The surface that the binder covers is mostly helical: oily side chains line its middle, and several basic ones stand around them. It belongs to a SirA family protein from Micrococcales, and the sequence below may be only one domain of it. The binder is a nanobody, which meets this face with its three CDR loops and a little framework. Everything said here about binding, structures and rankings alike, comes from computational prediction and not from experiment.

Target sequence: MTVDARGLRCPIPVVRLARHVQELAPGDEVVVLASDPAAQWDIPAWARMKGHVCSAAEVTHDPWEVRFVVTVVS

Starting nanobody sequence: QVQLVQSGGGLVQAGGSLRLSCAASVRIDSINVLGWYRQAPGKQRELVADIDSEDDPYYADSGKGRFTISRDNAKNTVYLQMNRLKPEDTAVYYCHALIYRGGPHEAWGQGTQVTVSS

In silico complex, binder last:
């Protein structure tokens, strides 16, 4: 599953992610894409607050975007 | 610290309606997401509906078409209108706020029981 939140300003990427994660089971993975630089902090911080596992940020350029993999724990 | 005070709820027959209210201790236009979760006995807490600061609502499938979330900024209150209630809607309903201010913060209301009899 991929949550494409590119073009959205924070915290909307996290809002979209949270809505989708609610329907997932423990062990499921979701890929999230964002292009607001604040997402580099907001997404991992949200995952940590909820107790999920969040990958390191995978940043690409031209255009700038970031990719995370979030693993649902509970 | 954000405090959420809930009102509404109670016992209703199937097919009936209830409106839940949740008043916030801060201006709700400063809260990034407001919504409701519910928890039935023996089940995990699940999202029912939320609304963001741009008035974009989201509804979980369980209540889609029957539930309406709205907010009144003047009263610092968010509402959940629940119509055509079913016994399966029986749960404790919790108001929830997500605030990004130097990172994510959550607040939860005290919970209100909704019981739908057949």
């Amino acid at each position: 599953m991929t949550v494409d939140a590119r073009g959205l300003r924070c915290p909307i990427p996290v809002v979209r992610l949270a809505r989708h994660v609610q329907e997932l089971a423990p062990g499921d993975e979701v890929v999230v894409l964002a292009s607001d630089p604040a997402a580099q902090w907001d997404i991992p911080a949200w995952a940590r607050m909820k107790g999920h596992v969040c990958s390191a940020a995978e940043v690409t350029h031209d255009p700038w975007e970031v990719r995370f993999v979030v693993t649902v724990v509970s | 610290q954000v405090q959420l005070v809930q009102s509404g709820g109670g016992l209703v027959q199937a097919g009936g309606s209830l409106r839940l209210s949740c008043a916030a201790s801060v201006r709700i236009d400063s809260i990034n997401v407001l919504g409701w979760y519910r928890q039935a006995p023996g089940k995990q807490r699940e999202l029912v509906a939320d609304i963001d600061s741009e008035d974009d609502p989201y509804y979980a499938d369980s209540g889609k078409g029957r539930f309406t979330i709205s907010r009144d900024n003047a009263k610092n209150t968010v509402y959940l209108q629940m119509n055509r209630l079913k016994p399966e809607d029986t749960a404790v309903y919790y108001c929830h706020a997500l605030i990004y201010r130097g990172g994510p913060h959550e607040a939860w209301g005290q919970g209100t029981q909704v019981t739908v009899s057949s």

Residues are counted straight along each chain. In the starting model, CDR3 covers the oily middle: the binder's Tyr100 lies against the target's Pro11, Val14 and Asp42 and hydrogen-bonds to the backbone of Asp42, while Pro104 rests on Ala45 and Met49. Glu106 touches Met49 and forms a salt bridge with Lys50. In CDR2, Asp50 and Asp56 both form salt bridges with the target's Arg19, Asp56 adds a backbone hydrogen bond to it, and Tyr58 lies against it. From CDR1, Asn32 meets Pro11 and Val33 meets Val15. Framework Leu47 rests on Gln22. This design is the first running best.

Round 1 makes p.Pro104Ile in CDR3, which is computed to be neutral, so the running best stays. Proline 104 sits on the target's Ala45 and Met49; the isoleucine lies against Val14 and Asp42 instead, in a shifted pose. Tyr100 loses Val14 but gains Cys10. The binder's Asp61 also comes near the target's Glu23, a like charge, which may offset what the larger oily side chain offers.

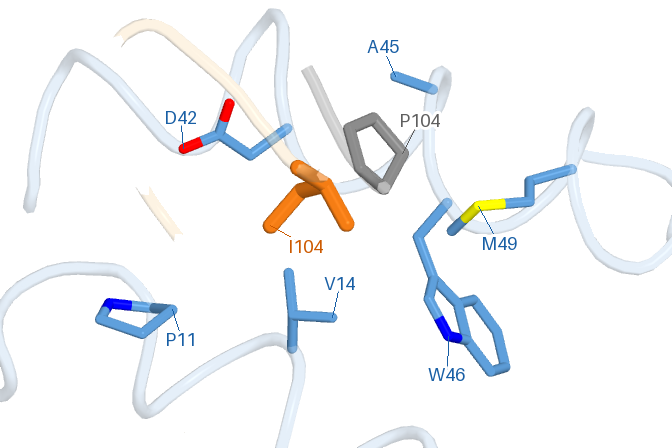
p.Pro104Ile near the target's Pro11, Val14, Asp42, Ala45, Trp46 and Met49, with the old side chain in gray, the new one in orange and the target in blue. Dashes in these pictures mark polar contacts in a single prediction; a bond that most other predictions lack is treated as absent in the text.

Round 2 tests p.Asp50Ser in CDR2. It ranks worse than the running best, which is kept. Asp50 holds the target's Arg19 by a salt bridge, and the model finds no dependable placement for the variant. Serine carries no charge to pair with arginine, which probably accounts for at least part of the loss.

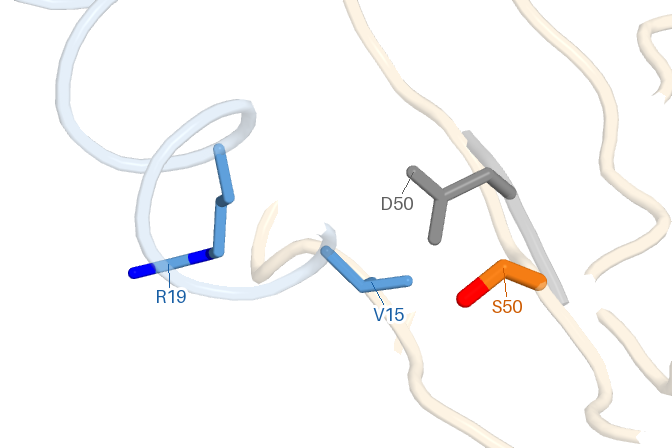
p.Asp50Ser beside the target's Val15 and Arg19.

Round 3 combines p.Asp50Ser/Asp56Asn/Pro104Ile, and the set is computed to be unfavorable; the running best does not move. The first two changes remove both acids that pair with Arg19, and the third replaces the proline on Ala45 and Met49. No trustworthy pose emerges. Losing two negative charges beside an arginine is a likely contributor, though the three effects cannot be separated.

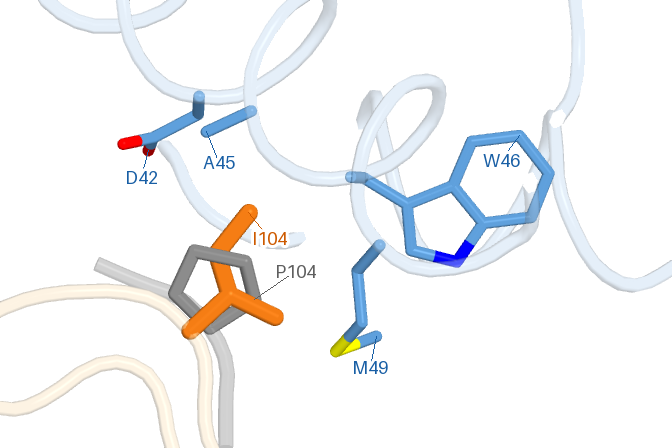
p.Pro104Ile, laid onto the earlier design's pose, near the target's Asp42, Ala45, Trp46 and Met49.

In round 4 the change is p.Asp56Arg/Tyr58Thr/Tyr100His, and it ranks worse, leaving the running best in place. Asp56 and Tyr58 both meet the target's Arg19, while Tyr100 covers Pro11, Val14 and Asp42. The variant's own contacts cannot be read with confidence. An arginine at 56 would put positive charge where the target is already positive, a plausible source of trouble, but the other two changes may matter as much.

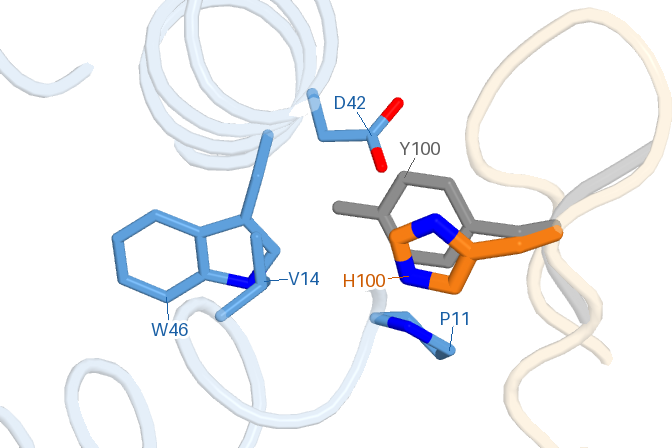
p.Tyr100His, laid onto the earlier design's pose, near the target's Pro11, Val14, Asp42 and Trp46.

Round 5 brings p.Asp56Ser/Glu106Phe, computed to be unfavorable against the same running best, which stands. Each change removes an acid engaged in a salt bridge, Asp56 with Arg19 and Glu106 with Lys50. The prediction does not settle on a pose for the pair. Neither serine nor phenylalanine can replace the lost charge, and that may be why the design suffers.

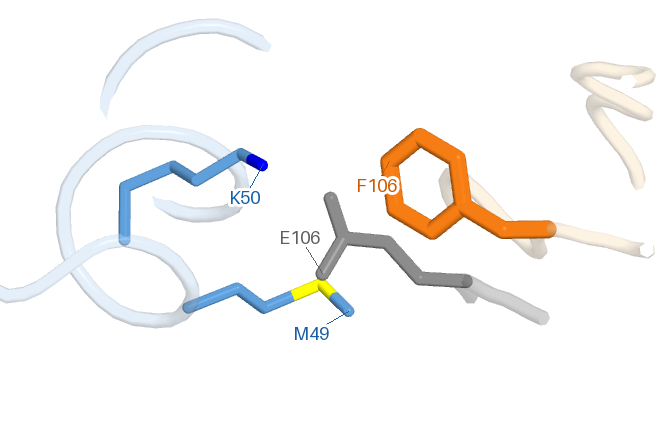
p.Glu106Phe beside the target's Met49 and Lys50.

Round 6 pairs p.Tyr58Phe/Leu98Glu, in CDR2 and CDR3. It ranks better and becomes the running best. Leu98 has only a slight contact with Met49; Glu98 rests on Met49 and Lys50 and forms a salt bridge with the lysine. Position 58 moves from Arg19 to Gln22. As the pose shifts, Tyr37 gains a hydrogen bond to Lys50, Asp50 one to Gln22, and Asp52 a salt bridge with Arg19, while Asn32, Val33 and Leu47 lose their earlier contacts. An acid facing a lysine is a sensible reason for the gain, but the two changes arrive together and the credit stays shared.

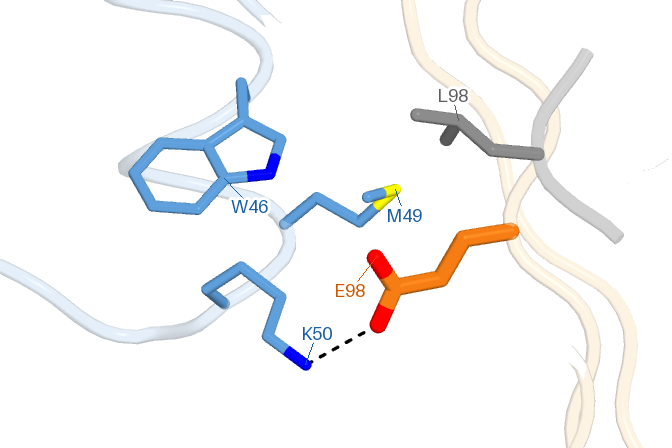
p.Leu98Glu near the target's Trp46, Met49 and Lys50.

Round 7 applies p.Val33Ile/Asp56Asn/Pro104Ile to that design. The combination is computed to be favorable and is carried forward as the running best. Ile104 keeps the proline's contacts with Asp42, Ala45, Trp46 and Met49 and adds Val14. Ile33 only grazes Ala18 and Arg19, and Asn56 makes a backbone hydrogen bond to Arg19. Elsewhere Asn32 reaches Val15, Asp50 pairs with Arg19 and Asp52 touches it, while Tyr100 leaves Ala18. The wider oily contact at 104 may help, though no single change can be credited.

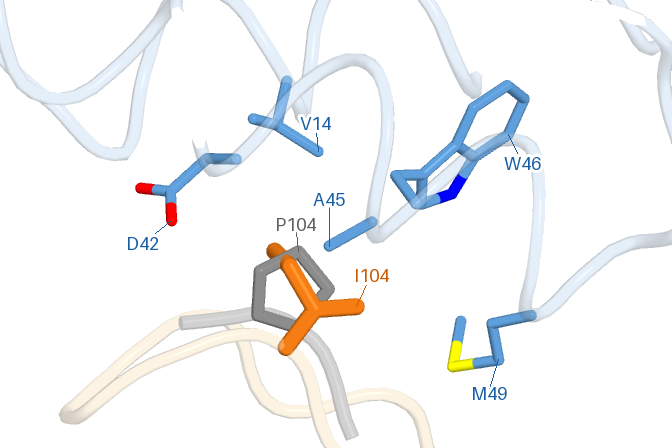
p.Pro104Ile near the target's Val14, Asp42, Ala45, Trp46 and Met49.

Round 8 tries p.Ile33Gln/Glu98Asp/Ile104Val, which ranks far worse, so the running best remains. Asp98 keeps the salt bridge with Lys50 but loses the hydrogen bond to Trp46 and the contact with Met49. Val104 gives up Val14 and Asp42. Gln33 touches its neighbors only lightly, and Tyr37 loses Lys50. The side chains at 98 and 104 are both shorter than before, and reduced reach is a reasonable explanation.

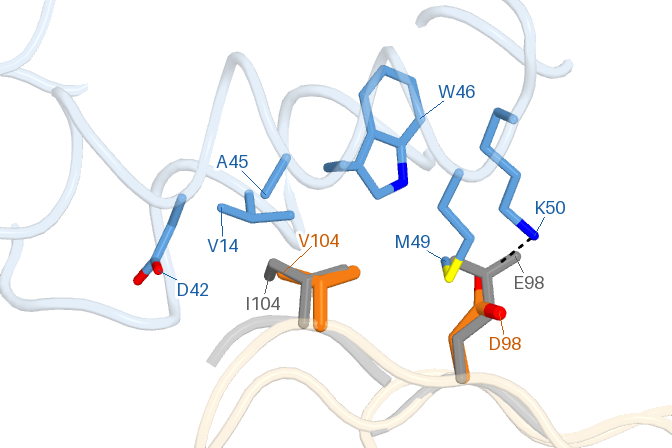
p.Ile104Val and p.Glu98Asp near the target's Val14, Asp42, Ala45, Trp46, Met49 and Lys50.

With p.Ile31Ser/Phe58Tyr/Ile104Val, round 9 is also computed to be highly unfavorable, and the running best holds. Ile31 has no steady contact to lose, whereas Phe58 rests on Gln22 and Glu23, and Ile104 spans five target residues. The variant has no reliable pose, so the contacts do not show which change does the damage.

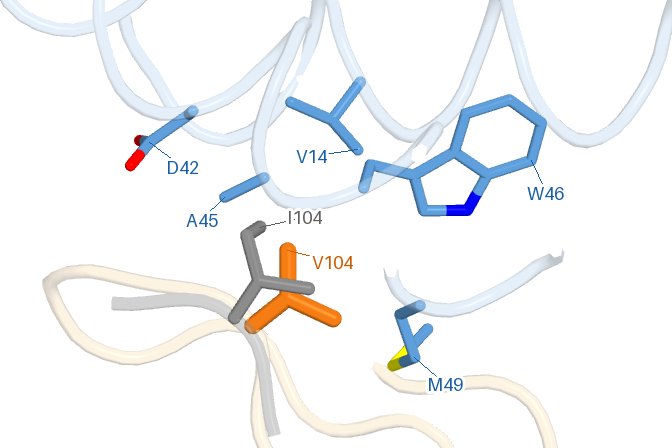
p.Ile104Val, laid onto the earlier design's pose, near the target's Val14, Asp42, Ala45, Trp46 and Met49.

Round 10 makes p.Asp50Ser again, now on the improved design. This time it ranks better and becomes the running best. Ser50 gives up the salt bridge with Arg19 but keeps the hydrogen bond to Gln22. Around it, Ile33 settles on Ala18, Asp52 on Val15, and Glu54 forms a salt bridge with Arg16; the backbone bond from Asn56 and the contact between Ile104 and Val14 disappear. The same change ranks worse in the starting design, so its value depends on its surroundings. Perhaps the charge at 50 is easier to spare when Glu54 can pair with a nearby arginine.

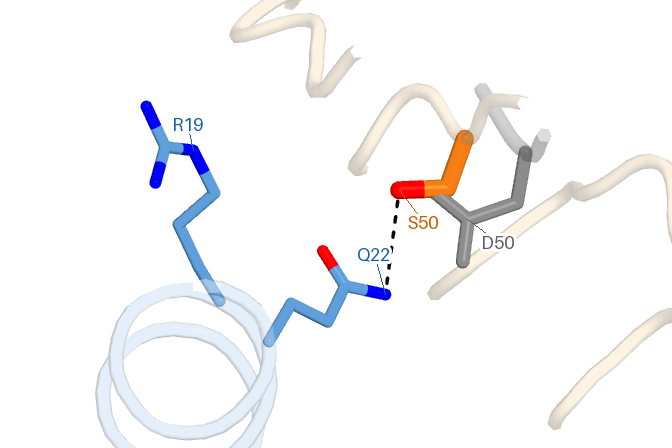
p.Asp50Ser beside the target's Arg19 and Gln22.

Round 11 isolates p.Asp52Asn in CDR2, and it ranks far worse; the running best is unchanged. Asp52 is modelled against Val15, and the asparagine variant has no dependable pose. The two side chains are nearly the same size, so the lost negative charge is the natural suspect near so many arginines. Still, the contact with Val15 does not by itself explain so large a drop.

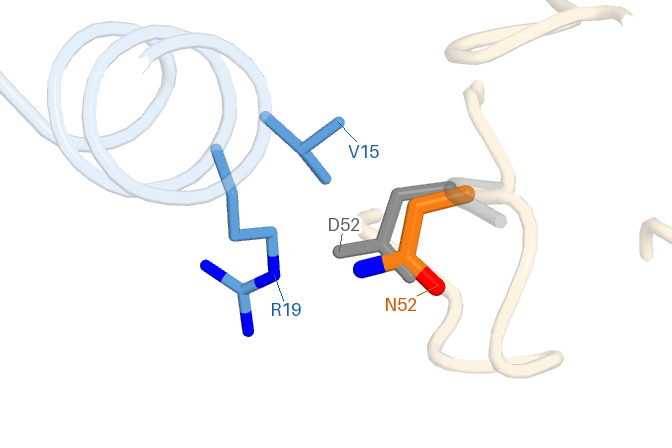
p.Asp52Asn, laid onto the earlier design's pose, beside the target's Val15 and Arg19.

Round 12 carries p.Ile33Leu/Asp52Glu and is computed to be unfavorable, so the running best stays. Glu52 keeps Val15 and gains a salt bridge with Arg19, yet Leu33 trades Ala18 for Arg19. Glu106 gains a salt bridge with Lys50, while Asn32 loses Val15, Tyr37 loses Lys50 and Glu54 loses Arg16. New charge pairs evidently do not make up for the rest, and the contacts do not say which change costs more.

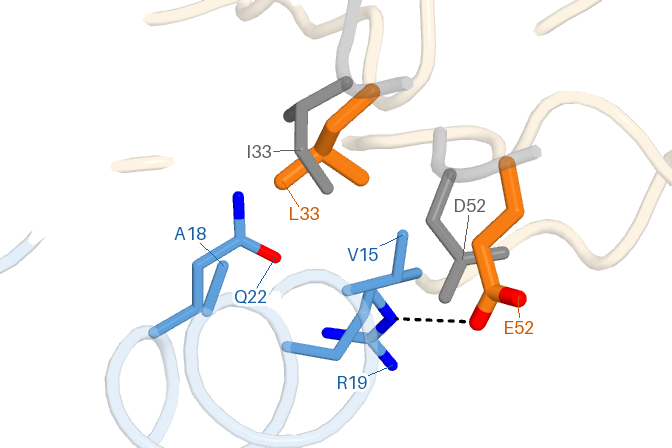
p.Ile33Leu and p.Asp52Glu near the target's Val15, Ala18, Arg19 and Gln22.

Round 13 introduces p.Phe58His/Ile104Phe/Glu106Trp, which ranks far worse than the running best, still in place. His58 keeps Gln22 but not Glu23, Phe104 retains only Met49 of four contacts, and Trp106 still touches Met49. Ile33, Leu47 and Glu98 each lose a contact, despite gains by Asn32, Glu54 and Asn56. Bulky rings at 104 and 106 may crowd this part of the interface.

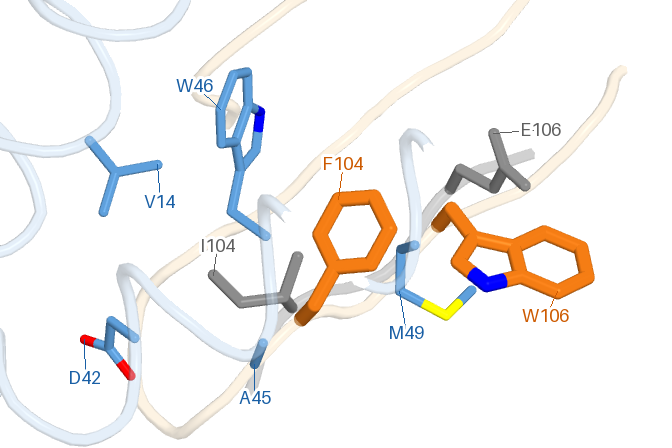
p.Ile104Phe and p.Glu106Trp near the target's Val14, Asp42, Ala45, Trp46 and Met49.

Round 14 has p.Asn56Trp/Tyr100Leu/Ile104Tyr, computed to be highly unfavorable, and the running best stands. Trp56 lies on Arg19, and Tyr104 gains a hydrogen bond to Lys50 but leaves Asp42 and Ala45. Leu100 keeps Val14 and Val15 while losing Pro11, Trp46 and the hydrogen bond to Trp46. Leucine has neither ring nor hydroxyl, a likely part of the loss.

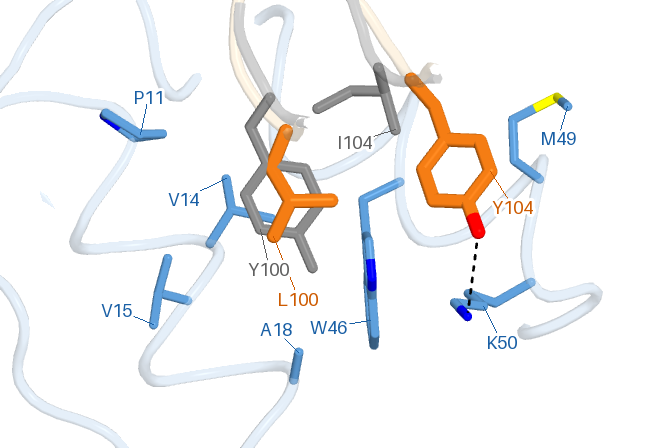
p.Tyr100Leu and p.Ile104Tyr near the target's Pro11, Val14, Val15, Ala18, Trp46, Met49 and Lys50.

Round 15 combines p.Ser50Gln/Ser53Asp/Glu98Ser and ranks far worse; nothing is carried forward. Ser50 bonds to Gln22, Ser53 only brushes Val15, and Glu98 holds both Trp46 and Lys50. The variant's pose is too uncertain to read, but serine at 98 cannot pair with the lysine, which probably hurts.

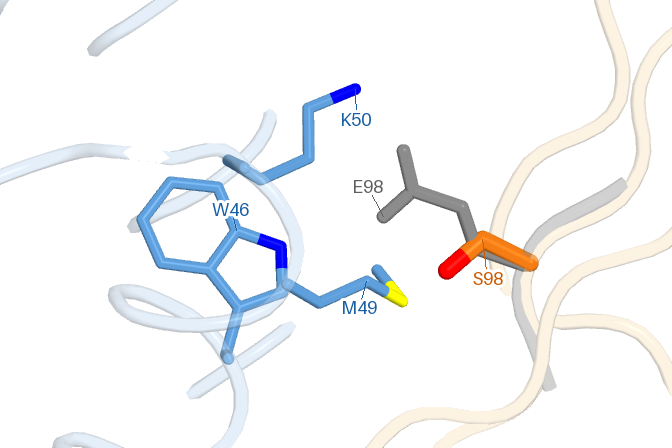
p.Glu98Ser, laid onto the earlier design's pose, near the target's Trp46, Met49 and Lys50.

Round 16, p.Ile33Asp/His105Tyr/Glu106Asp, is likewise computed to be highly unfavorable, and the running best is kept. Ile33 rests on Ala18, His105 makes slight contact with Met49, and Glu106 lies against Met49. No firm pose results. A charged aspartate in place of an oily isoleucine is a poor match for alanine, a possible cause among three changes.

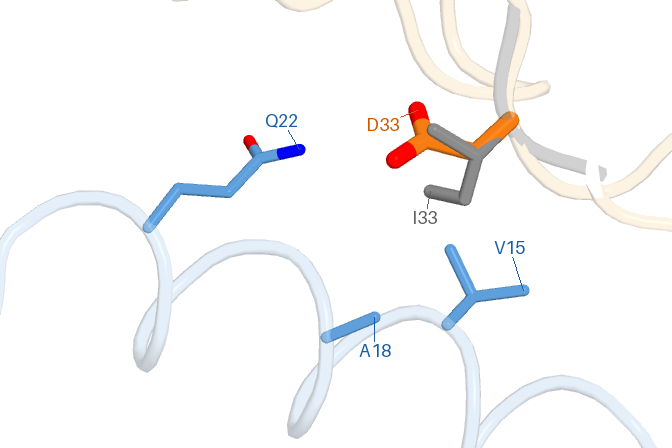
p.Ile33Asp, laid onto the earlier design's pose, near the target's Val15, Ala18 and Gln22.

Round 17 tests p.Asn56Glu/Glu106Phe, which ranks far worse, so the running best persists. Glu56 makes a backbone hydrogen bond to Arg19, and Phe106 covers both Met49 and Lys50. Meanwhile Ile33 slides from Ala18 to Arg19, Tyr37 loses Lys50 and Asp52 loses Val15. The local contacts look no poorer, so any explanation must lie in these wider losses or remain open.

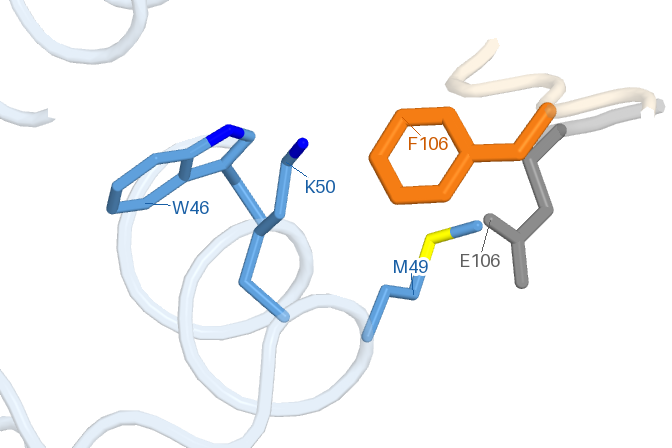
p.Glu106Phe near the target's Trp46, Met49 and Lys50.

Round 18 makes p.Tyr100Trp alone, and it is computed to be highly unfavorable; the running best is retained. Trp100 keeps Val14, Val15 and Trp46 and adds Ala18, but loses Pro11 and the hydrogen bond to Trp46. Asn32, Ile33 and Tyr37 also lose contacts. The larger ring probably fits less well here than tyrosine does.

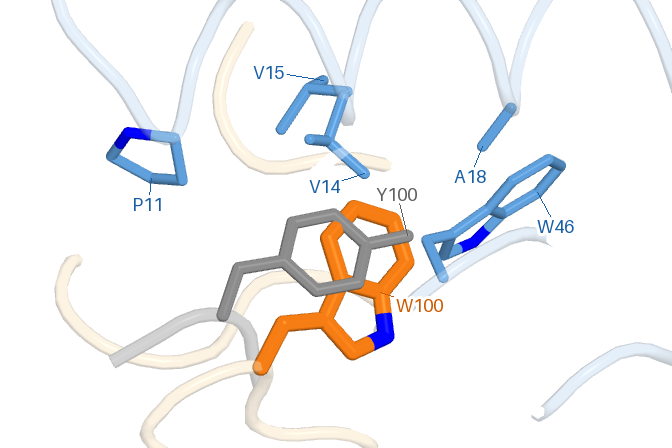
p.Tyr100Trp near the target's Pro11, Val14, Val15, Ala18 and Trp46.

Round 19 makes p.Glu106Leu alone. It ranks far worse, and the running best stays. Leu106 still rests on Met49, and His96 gains a hydrogen bond to Lys50, but Ile33, Asp52 and Glu54 lose Ala18, Val15 and Arg16. The missing negative charge near Lys50 may matter, although Glu106 forms no salt bridge in the running best.

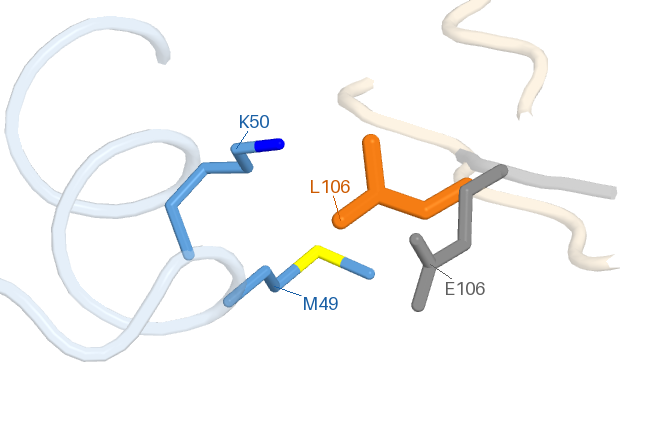
p.Glu106Leu beside the target's Met49 and Lys50.

The overall best is therefore the design from round 10, predicted to rank far better than the start. It carries p.Val33Ile/Asp50Ser/Asp56Asn/Tyr58Phe/Leu98Glu/Pro104Ile.

Best design sequence: QVQLVQSGGGLVQAGGSLRLSCAASVRIDSINILGWYRQAPGKQRELVASIDSEDNPFYADSGKGRFTISRDNAKNTVYLQMNRLKPEDTAVYYCHAEIYRGGIHEAWGQGTQVTVSS

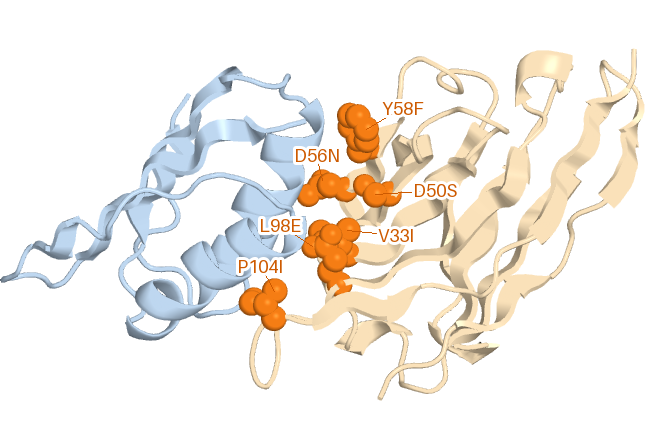
The whole complex, with the target in pale blue, the binder in pale orange and the side chains that differ from the start as orange spheres.

For this target, the predictions favor a CDR3 that joins oily contact to negative charge. Tyrosine at 100 serves the patch of Pro11, Val14, Val15 and Trp46; tryptophan alone is much worse, and histidine and leucine fail in combinations. Isoleucine at 104 suits Asp42, Ala45, Trp46 and Met49, whereas valine, phenylalanine and tyrosine appear only in losing sets. Glutamate at 98 seems to suit Lys50 and Trp46, and glutamate at 106 is best left alone. In CDR2, aspartate at 52 looks important, serine at 50 helps only in the later design, and phenylalanine at 58 belongs to a winning pair. Isoleucine at 33 sits well on Ala18, with polar or charged substitutes faring badly in company. What to avoid is stripping acids from the surroundings of Arg16, Arg19 and Lys50 without a replacement, or assuming that a larger side chain or an extra salt bridge must improve predicted binding.